# Editing a nanobody against a bacterial Roadblock/LAMTOR2 domain protein

The target, a Roadblock/LAMTOR2 domain-containing protein: MANLNEVCQNIVSDVQDALACGVVDLNTGMMMGVHHTVPYFTQSYLDAVAAAAVEMMRGKTVRRVEQLISKHRGVETKEVFEEIFINSANVFHFMALIRAKQSLVVLVTKKTTNQGMGWASLRASMDDIIAALP

The starting nanobody: QVQLVESGGALVQPGGSLRLSCAASGFTFNFIYSRWYRQAPGKEREWVAGINLGNGRTKYEDSVKGRFTISRDDARNTVYLQMNSLKPEDTAVYYCAKILMLRGGDIEKYWGQGTQVTVSS

Predicted starting complex, target first:
Amino acid sequence: MANLNEVCQNIVSDVQDALACGVVDLNTGMMMGVHHTVPYFTQSYLDAVAAAAVEMMRGKTVRRVEQLISKHRGVETKEVFEEIFINSANVFHFMALIRAKQSLVVLVTKKTTNQGMGWASLRASMDDIIAALP
Amino acid sequence: QVQLVESGGALVQPGGSLRLSCAASGFTFNFIYSRWYRQAPGKEREWVAGINLGNGRTKYEDSVKGRFTISRDDARNTVYLQMNSLKPEDTAVYYCAKILMLRGGDIEKYWGQGTQVTVSS
């Protein structure tokens, strides 16, 4: 049985300058699996990052925008985000929805990482992540 | 057009060995991963082993660690799965999959047709 932590470890190992990979349940905000190489990533820090990721994908602000779009189009629009890329001062974040499991995979890398390889590694691992989720 | 062809499946006795091959044809410079899966009768397809074609790192499902070895021959665009100490539980159709990277990190996944491995007295 594939361990979700091992899947995350494989992703971090396969992407040059990767720092962390985690999988968050979008319904509960729980970190379902994680691997990182950063000593200061405490459990409290990882929990905060997971909560932030849920808010960025499906939080109150996102739902407000979707409500406005729904009114404009006359058709319900919700939970439409699938991928988020964040270019921050020190790191890249690659976030992808796993709709079949209502989960979000997050890959964090240094900014020296090849962005195409970051996405490719994440997308190539989706079946393995799905298999390791309950 | 990319095509994957598995070969090497056979009937063997418990404790025996087989080497499976996965040959890729077509223009194939951008493959980043090669993987082996298997599907036993009545079961879902499961991942068995994989290799990162960029750095050579290999990974194995726990039940095959130490018995199976994945390797590559880049000149022939071929990946191998050496299967030793075979058990009846290894009986399955074995599938090769390869991951092609496209622009922007998009991917395409290619599957072979499968090769039957049967481990039985």

The site is mostly helical. CDR1 and CDR3 lie against the target helix bearing M117, A120, R123 and A124, while CDR2 reaches target N10 and S13. Numbering runs sequentially along each chain and follows no antibody scheme.

Every structure and binding effect here is computed, not measured. Each step edits the parent sequence, meaning the best design so far.

## Step 1: R35K and G105D

Once R35K and G105D are made, the binder is predicted to grip more loosely than the parent sequence does. Binder R35 hydrogen-bonds to the backbone of target A124, and the G105 backbone bonds to target A120 and R123. The variant cannot be placed reliably, and either edit could be responsible.

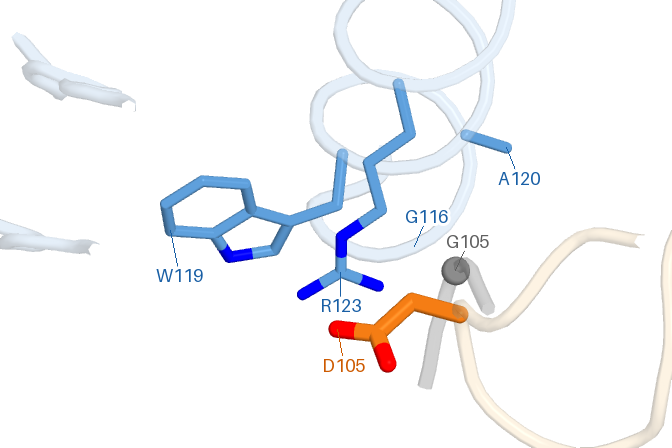
G105D beside target A120 and R123, with the old residue gray, the new one orange and the target blue. Here and below, any dashes link polar atoms that lie close in one sampled model; a bond that most other predictions lack is treated as absent in the text.

## Step 2: Y33I and G104N

Owing to Y33I and G104N, the modelled complex weakens sharply. Binder Y33 rests against target D14, S121 and A124, and the G104 backbone bonds to target R123. Losing the ring or disturbing the loop could each matter, but the new geometry is uncertain.

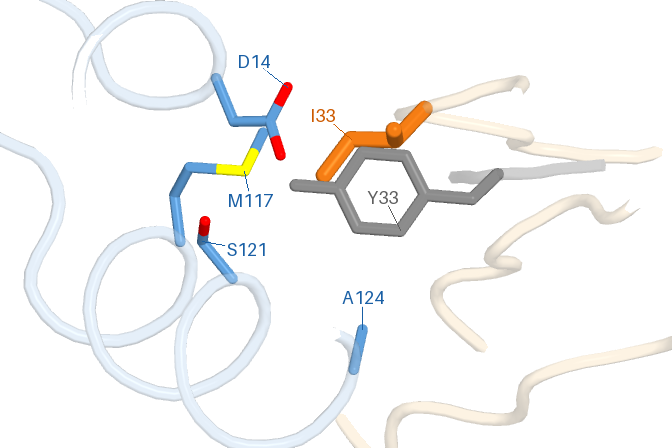
Y33I with target D14, M117, S121 and A124.

## Step 3: I99L

Here I99L greatly lowers predicted binding. This CDR3 isoleucine sits against target A124, and with leucine no dependable arrangement emerges. The two are similarly hydrophobic, so side-chain shape probably matters.

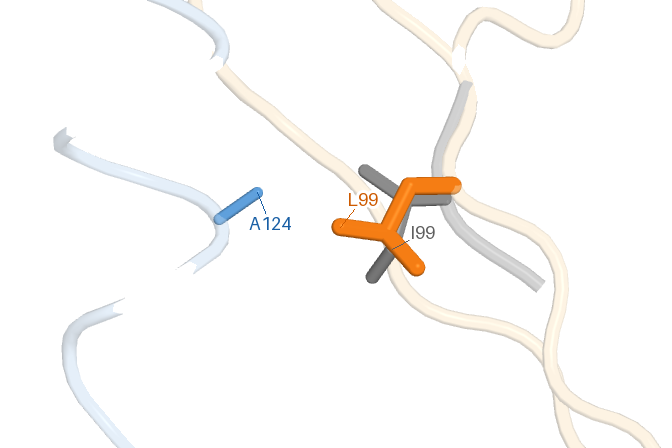
I99L next to target A124.

## Step 4: R35L and R57Q

Incorporating R35L and R57Q is expected to reduce affinity severely. The arginines hydrogen-bond to the target backbone at A124 and S13, respectively. Leucine's side chain cannot make such a bond and glutamine has less reach, though neither can be located with confidence.

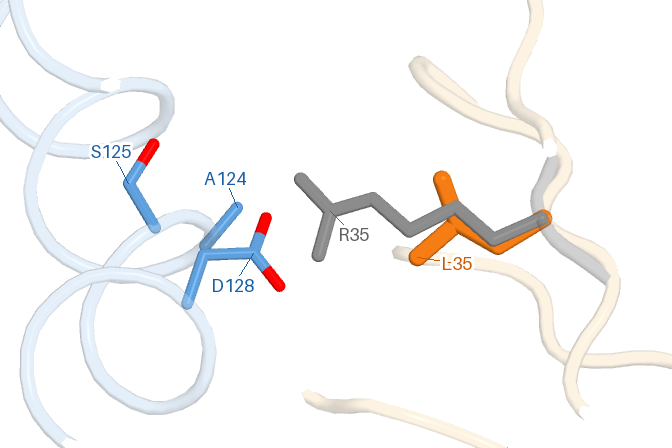
R35L, overlaid on the parent's pose, near target A124, S125 and D128.

## Step 5: N52K and G105L

With N52K and G105L in place, the predicted grip is far looser. Binder N52 only grazes target D14, whereas G105 meets target A120 backbone to backbone. Leucine may crowd that close approach, but there is no trustworthy structure, and lysine could contribute too.

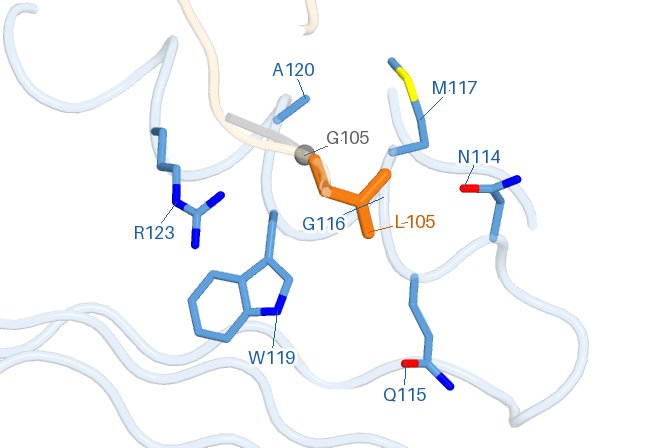
G105L, overlaid on the parent's pose, near target G116, W119, A120 and R123.

## Step 6: I99E

Owing to I99E, the computed complex weakens and has no well-defined arrangement. A carboxylate is presumably a poor substitute for isoleucine against the methyl group of target A124. The contacts do not explain why it costs less than leucine.

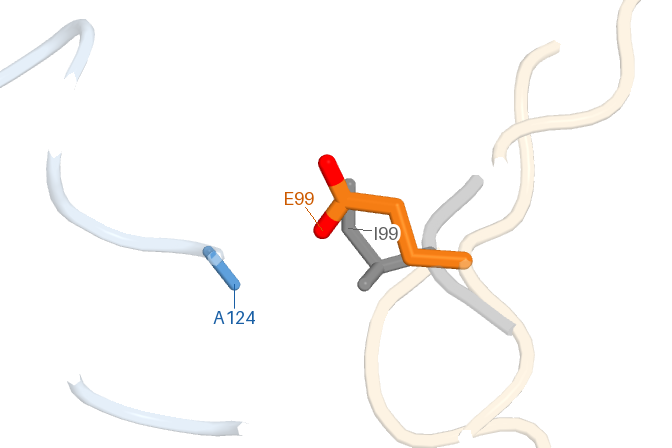
I99E next to target A124.

## Step 7: Y33V

Here Y33V lowers predicted binding steeply. Valine's placement is unresolved, but it is probably too small to span target D14, S121 and A124 as the ring does. The starting design is still the parent sequence.

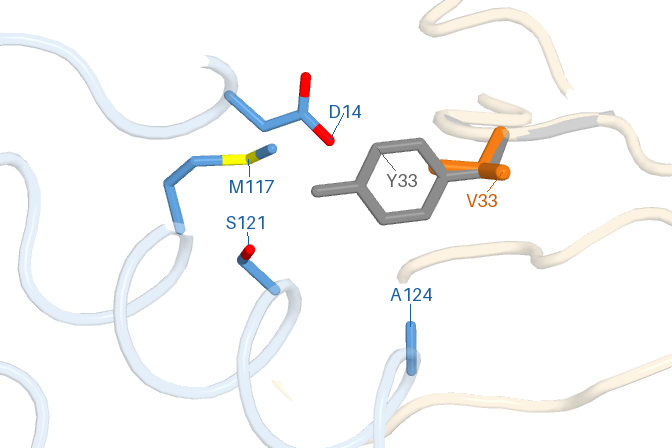
Y33V, overlaid on the parent's pose, with target D14, M117, S121 and A124.

## Step 8: Y33F

Incorporating Y33F boosts predicted affinity, and the edit is carried forward. Phenylalanine gives up the hydrogen bond to target S121, keeps the ring's packing partners and adds target M117. This patch seems to suit an aromatic ring better without the hydroxyl.

Elsewhere, binder R35 gains a salt bridge to target D14, and framework Y37 and E46 meet target D128 and M1, respectively. Binder R57 loses its bond to target S13.

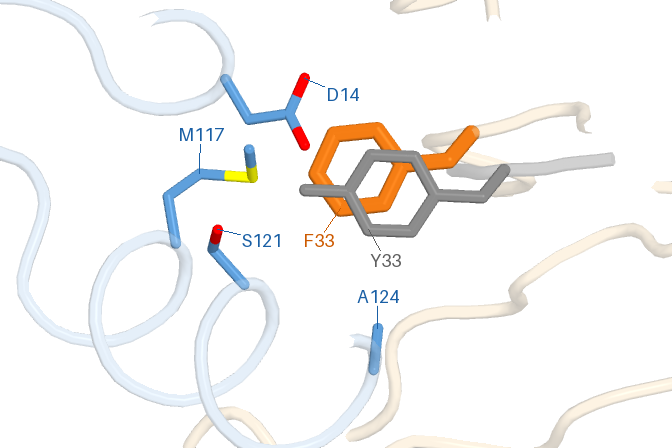
Y33F with target D14, M117, S121 and A124.

## Step 9: I32V and R35E

Once I32V and R35E are made, the binder is expected to hold far more loosely. Binder I32 touches target M117, and R35 now forms salt bridges with target D14 and D128. Glutamate would plausibly repel both acids, although the variant's position is uncertain and valine's share is unknown.

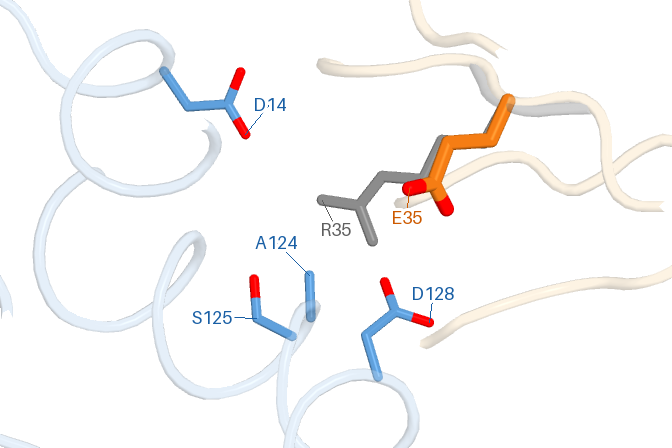
R35E, overlaid on the parent's pose, near target D14, A124 and D128.

## Step 10: N52D and G105T

With N52D and G105T, the modelled complex weakens greatly and lacks a reliable geometry. In the parent sequence, N52 bonds to the backbone of target D14, and G105 to that of target A120. Aspartate would bring like charges together, while threonine could strain the CDR3 backbone.

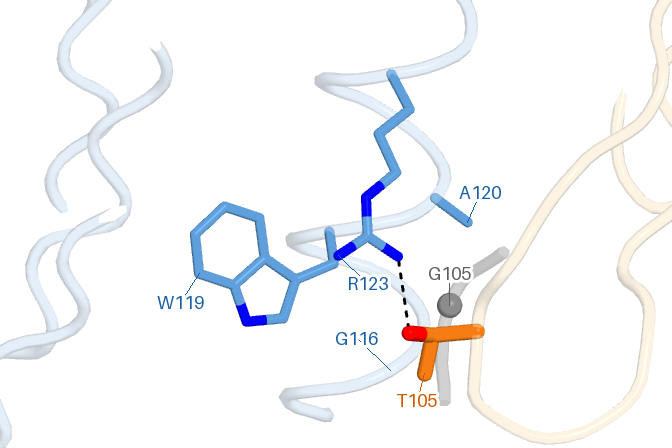
G105T beside target G116, W119, A120 and R123.

## Step 11: I107V

Here I107V keeps predicted binding about steady and is not retained. The shorter CDR3 side chain loses target A124 but still lies against A120 and R123, and binder K109 gains packing against target D127. Isoleucine's extra carbon appears dispensable.

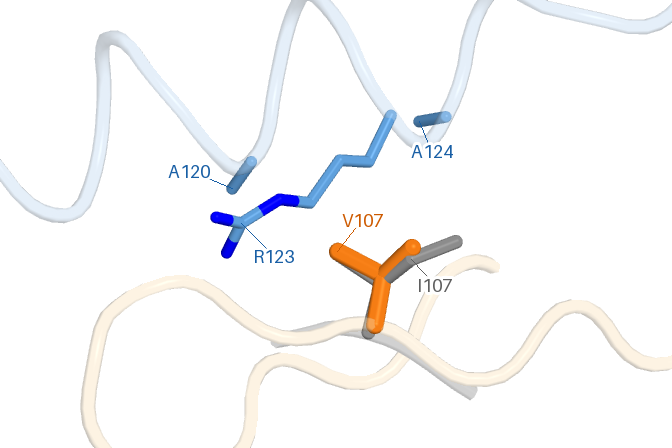
I107V with target A120, R123 and A124.

## Step 12: N55L and R57N

Incorporating N55L and R57N gives a large boost in predicted affinity, and both join the parent sequence. Previously, these CDR2 positions only brushed target S13. Now L55 lies against target Q16, and N57 hydrogen-bonds to the S13 backbone. This step alone cannot separate the added packing from the added bond.

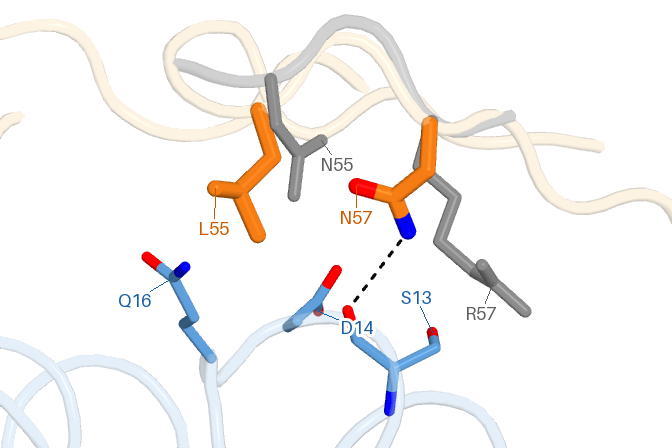
N55L and R57N beside target S13, D14 and Q16.

## Step 13: N57R

Once N57R is made, the predicted grip is about as tight as before, so N57 stays. Arginine makes the same bond to the backbone of target S13 and also leans on that residue. Since reverting position 57 changes little, N55L probably accounts for most of the preceding gain.

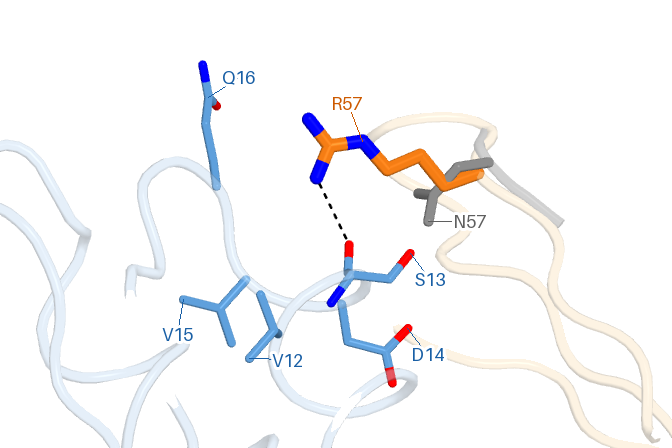
N57R beside target S13, D14 and Q16.

## Step 14: I107V and K109F

Owing to I107V and K109F, the computed complex strengthens, and both edits are kept. V107 retains contact with target A120, R123 and A124. Position 109 trades a salt bridge with target D127 for ring packing against A124. Meanwhile, binder E61 reaches target A2, and binder R35 loses its bridge to target D14.

I107V was neutral in an earlier background, so phenylalanine is the likelier cause. Covering nonpolar surface may be worth more here than an ion pair.

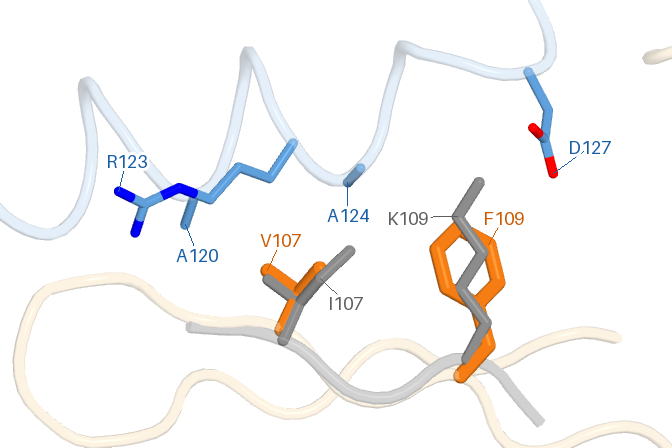
I107V and K109F with target A120, R123, A124 and D127.

## Step 15: G105D and F109L

Here G105D and F109L lower predicted binding drastically. They replace both the glycine bonded to target A120 and R123 and the ring on target A124. No convincing pose emerges, and the loss cannot be assigned to one edit.

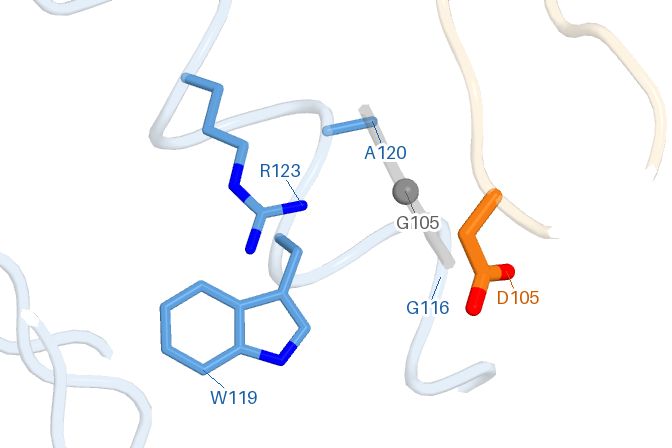
G105D, overlaid on the parent's pose, beside target G116, W119, A120 and R123.

## Step 16: F109I

Incorporating F109I is predicted to reduce affinity sharply. Isoleucine scarcely reaches target A124, where phenylalanine packs, and binder E61 loses contact with target A2. Hydrophobicity alone seems insufficient without the ring's reach and flat face.

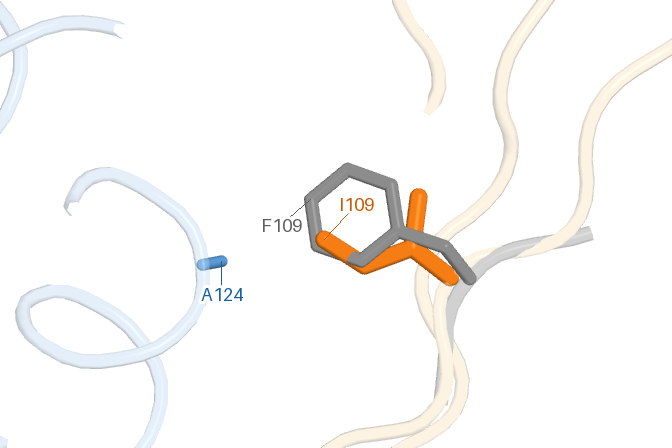
F109I next to target A124.

## Step 17: N52S

Once N52S is made, the modelled grip is looser. Asparagine hydrogen-bonds to the backbone of target D14, which serine only skims, probably because it is too short. A new contact between binder L55 and target V15 does not make up the difference.

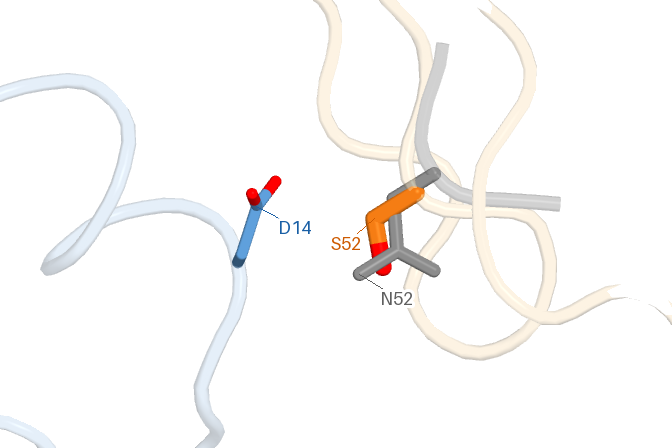
N52S next to target D14.

## Step 18: R35E and G104S

Owing to R35E and G104S, the predicted complex weakens greatly. Binder R35 bonds to the backbone of target A124 and pairs with target D128, while the G104 backbone engages target R123. Charge reversal and reduced loop freedom are both plausible causes, though the variant cannot be positioned reliably.

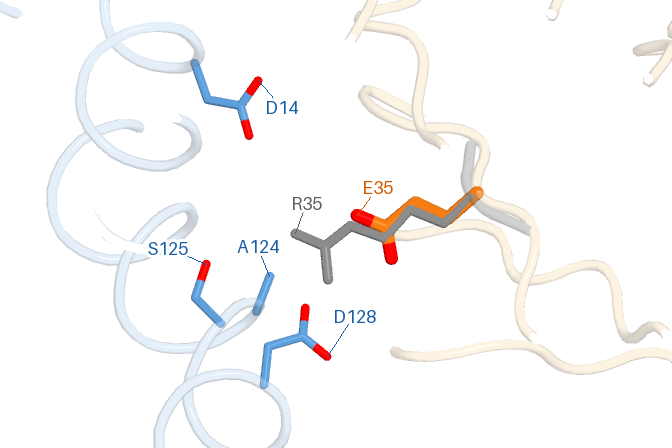
R35E, overlaid on the parent's pose, near target D14, A124, S125 and D128.

## The best design and what the target wants

The best design carries Y33F, N55L, R57N, I107V and K109F: QVQLVESGGALVQPGGSLRLSCAASGFTFNFIFSRWYRQAPGKEREWVAGINLGLGNTKYEDSVKGRFTISRDDARNTVYLQMNSLKPEDTAVYYCAKILMLRGGDVEFYWGQGTQVTVSS

Its interface is modelled with confidence, and it is predicted to bind far better than the start.

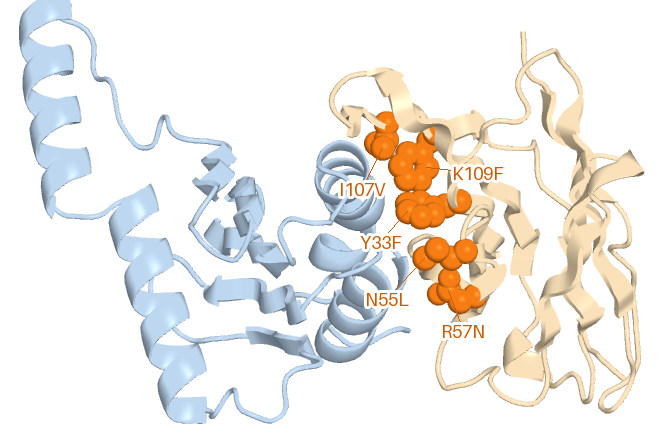
The whole final complex, with the target pale blue, the binder pale orange and side chains that differ from the start as orange spheres.

The predictions favor well-fitted nonpolar cover over target M117, A120 and A124. On the binder, that means phenylalanine at 33 and 109, isoleucine at 99 and either valine or isoleucine at 107, with I32 and M101 also in contact. Leucine is favored at 55, against target Q16.

Around this patch, they favor hydrogen bonds to the target backbone: asparagine at 52 for D14, asparagine or arginine at 57 for S13, and arginine at 35 for A124, where it also pairs with target D128. Target R123 is held by binder D106 and the backbones of G104 and G105.

The predictions argue against small aliphatic replacements for either ring, leucine or glutamate at 99, and serine at 52. They also favor leaving binder R35, G104 and G105 alone, although those positions were only ever changed alongside another edit.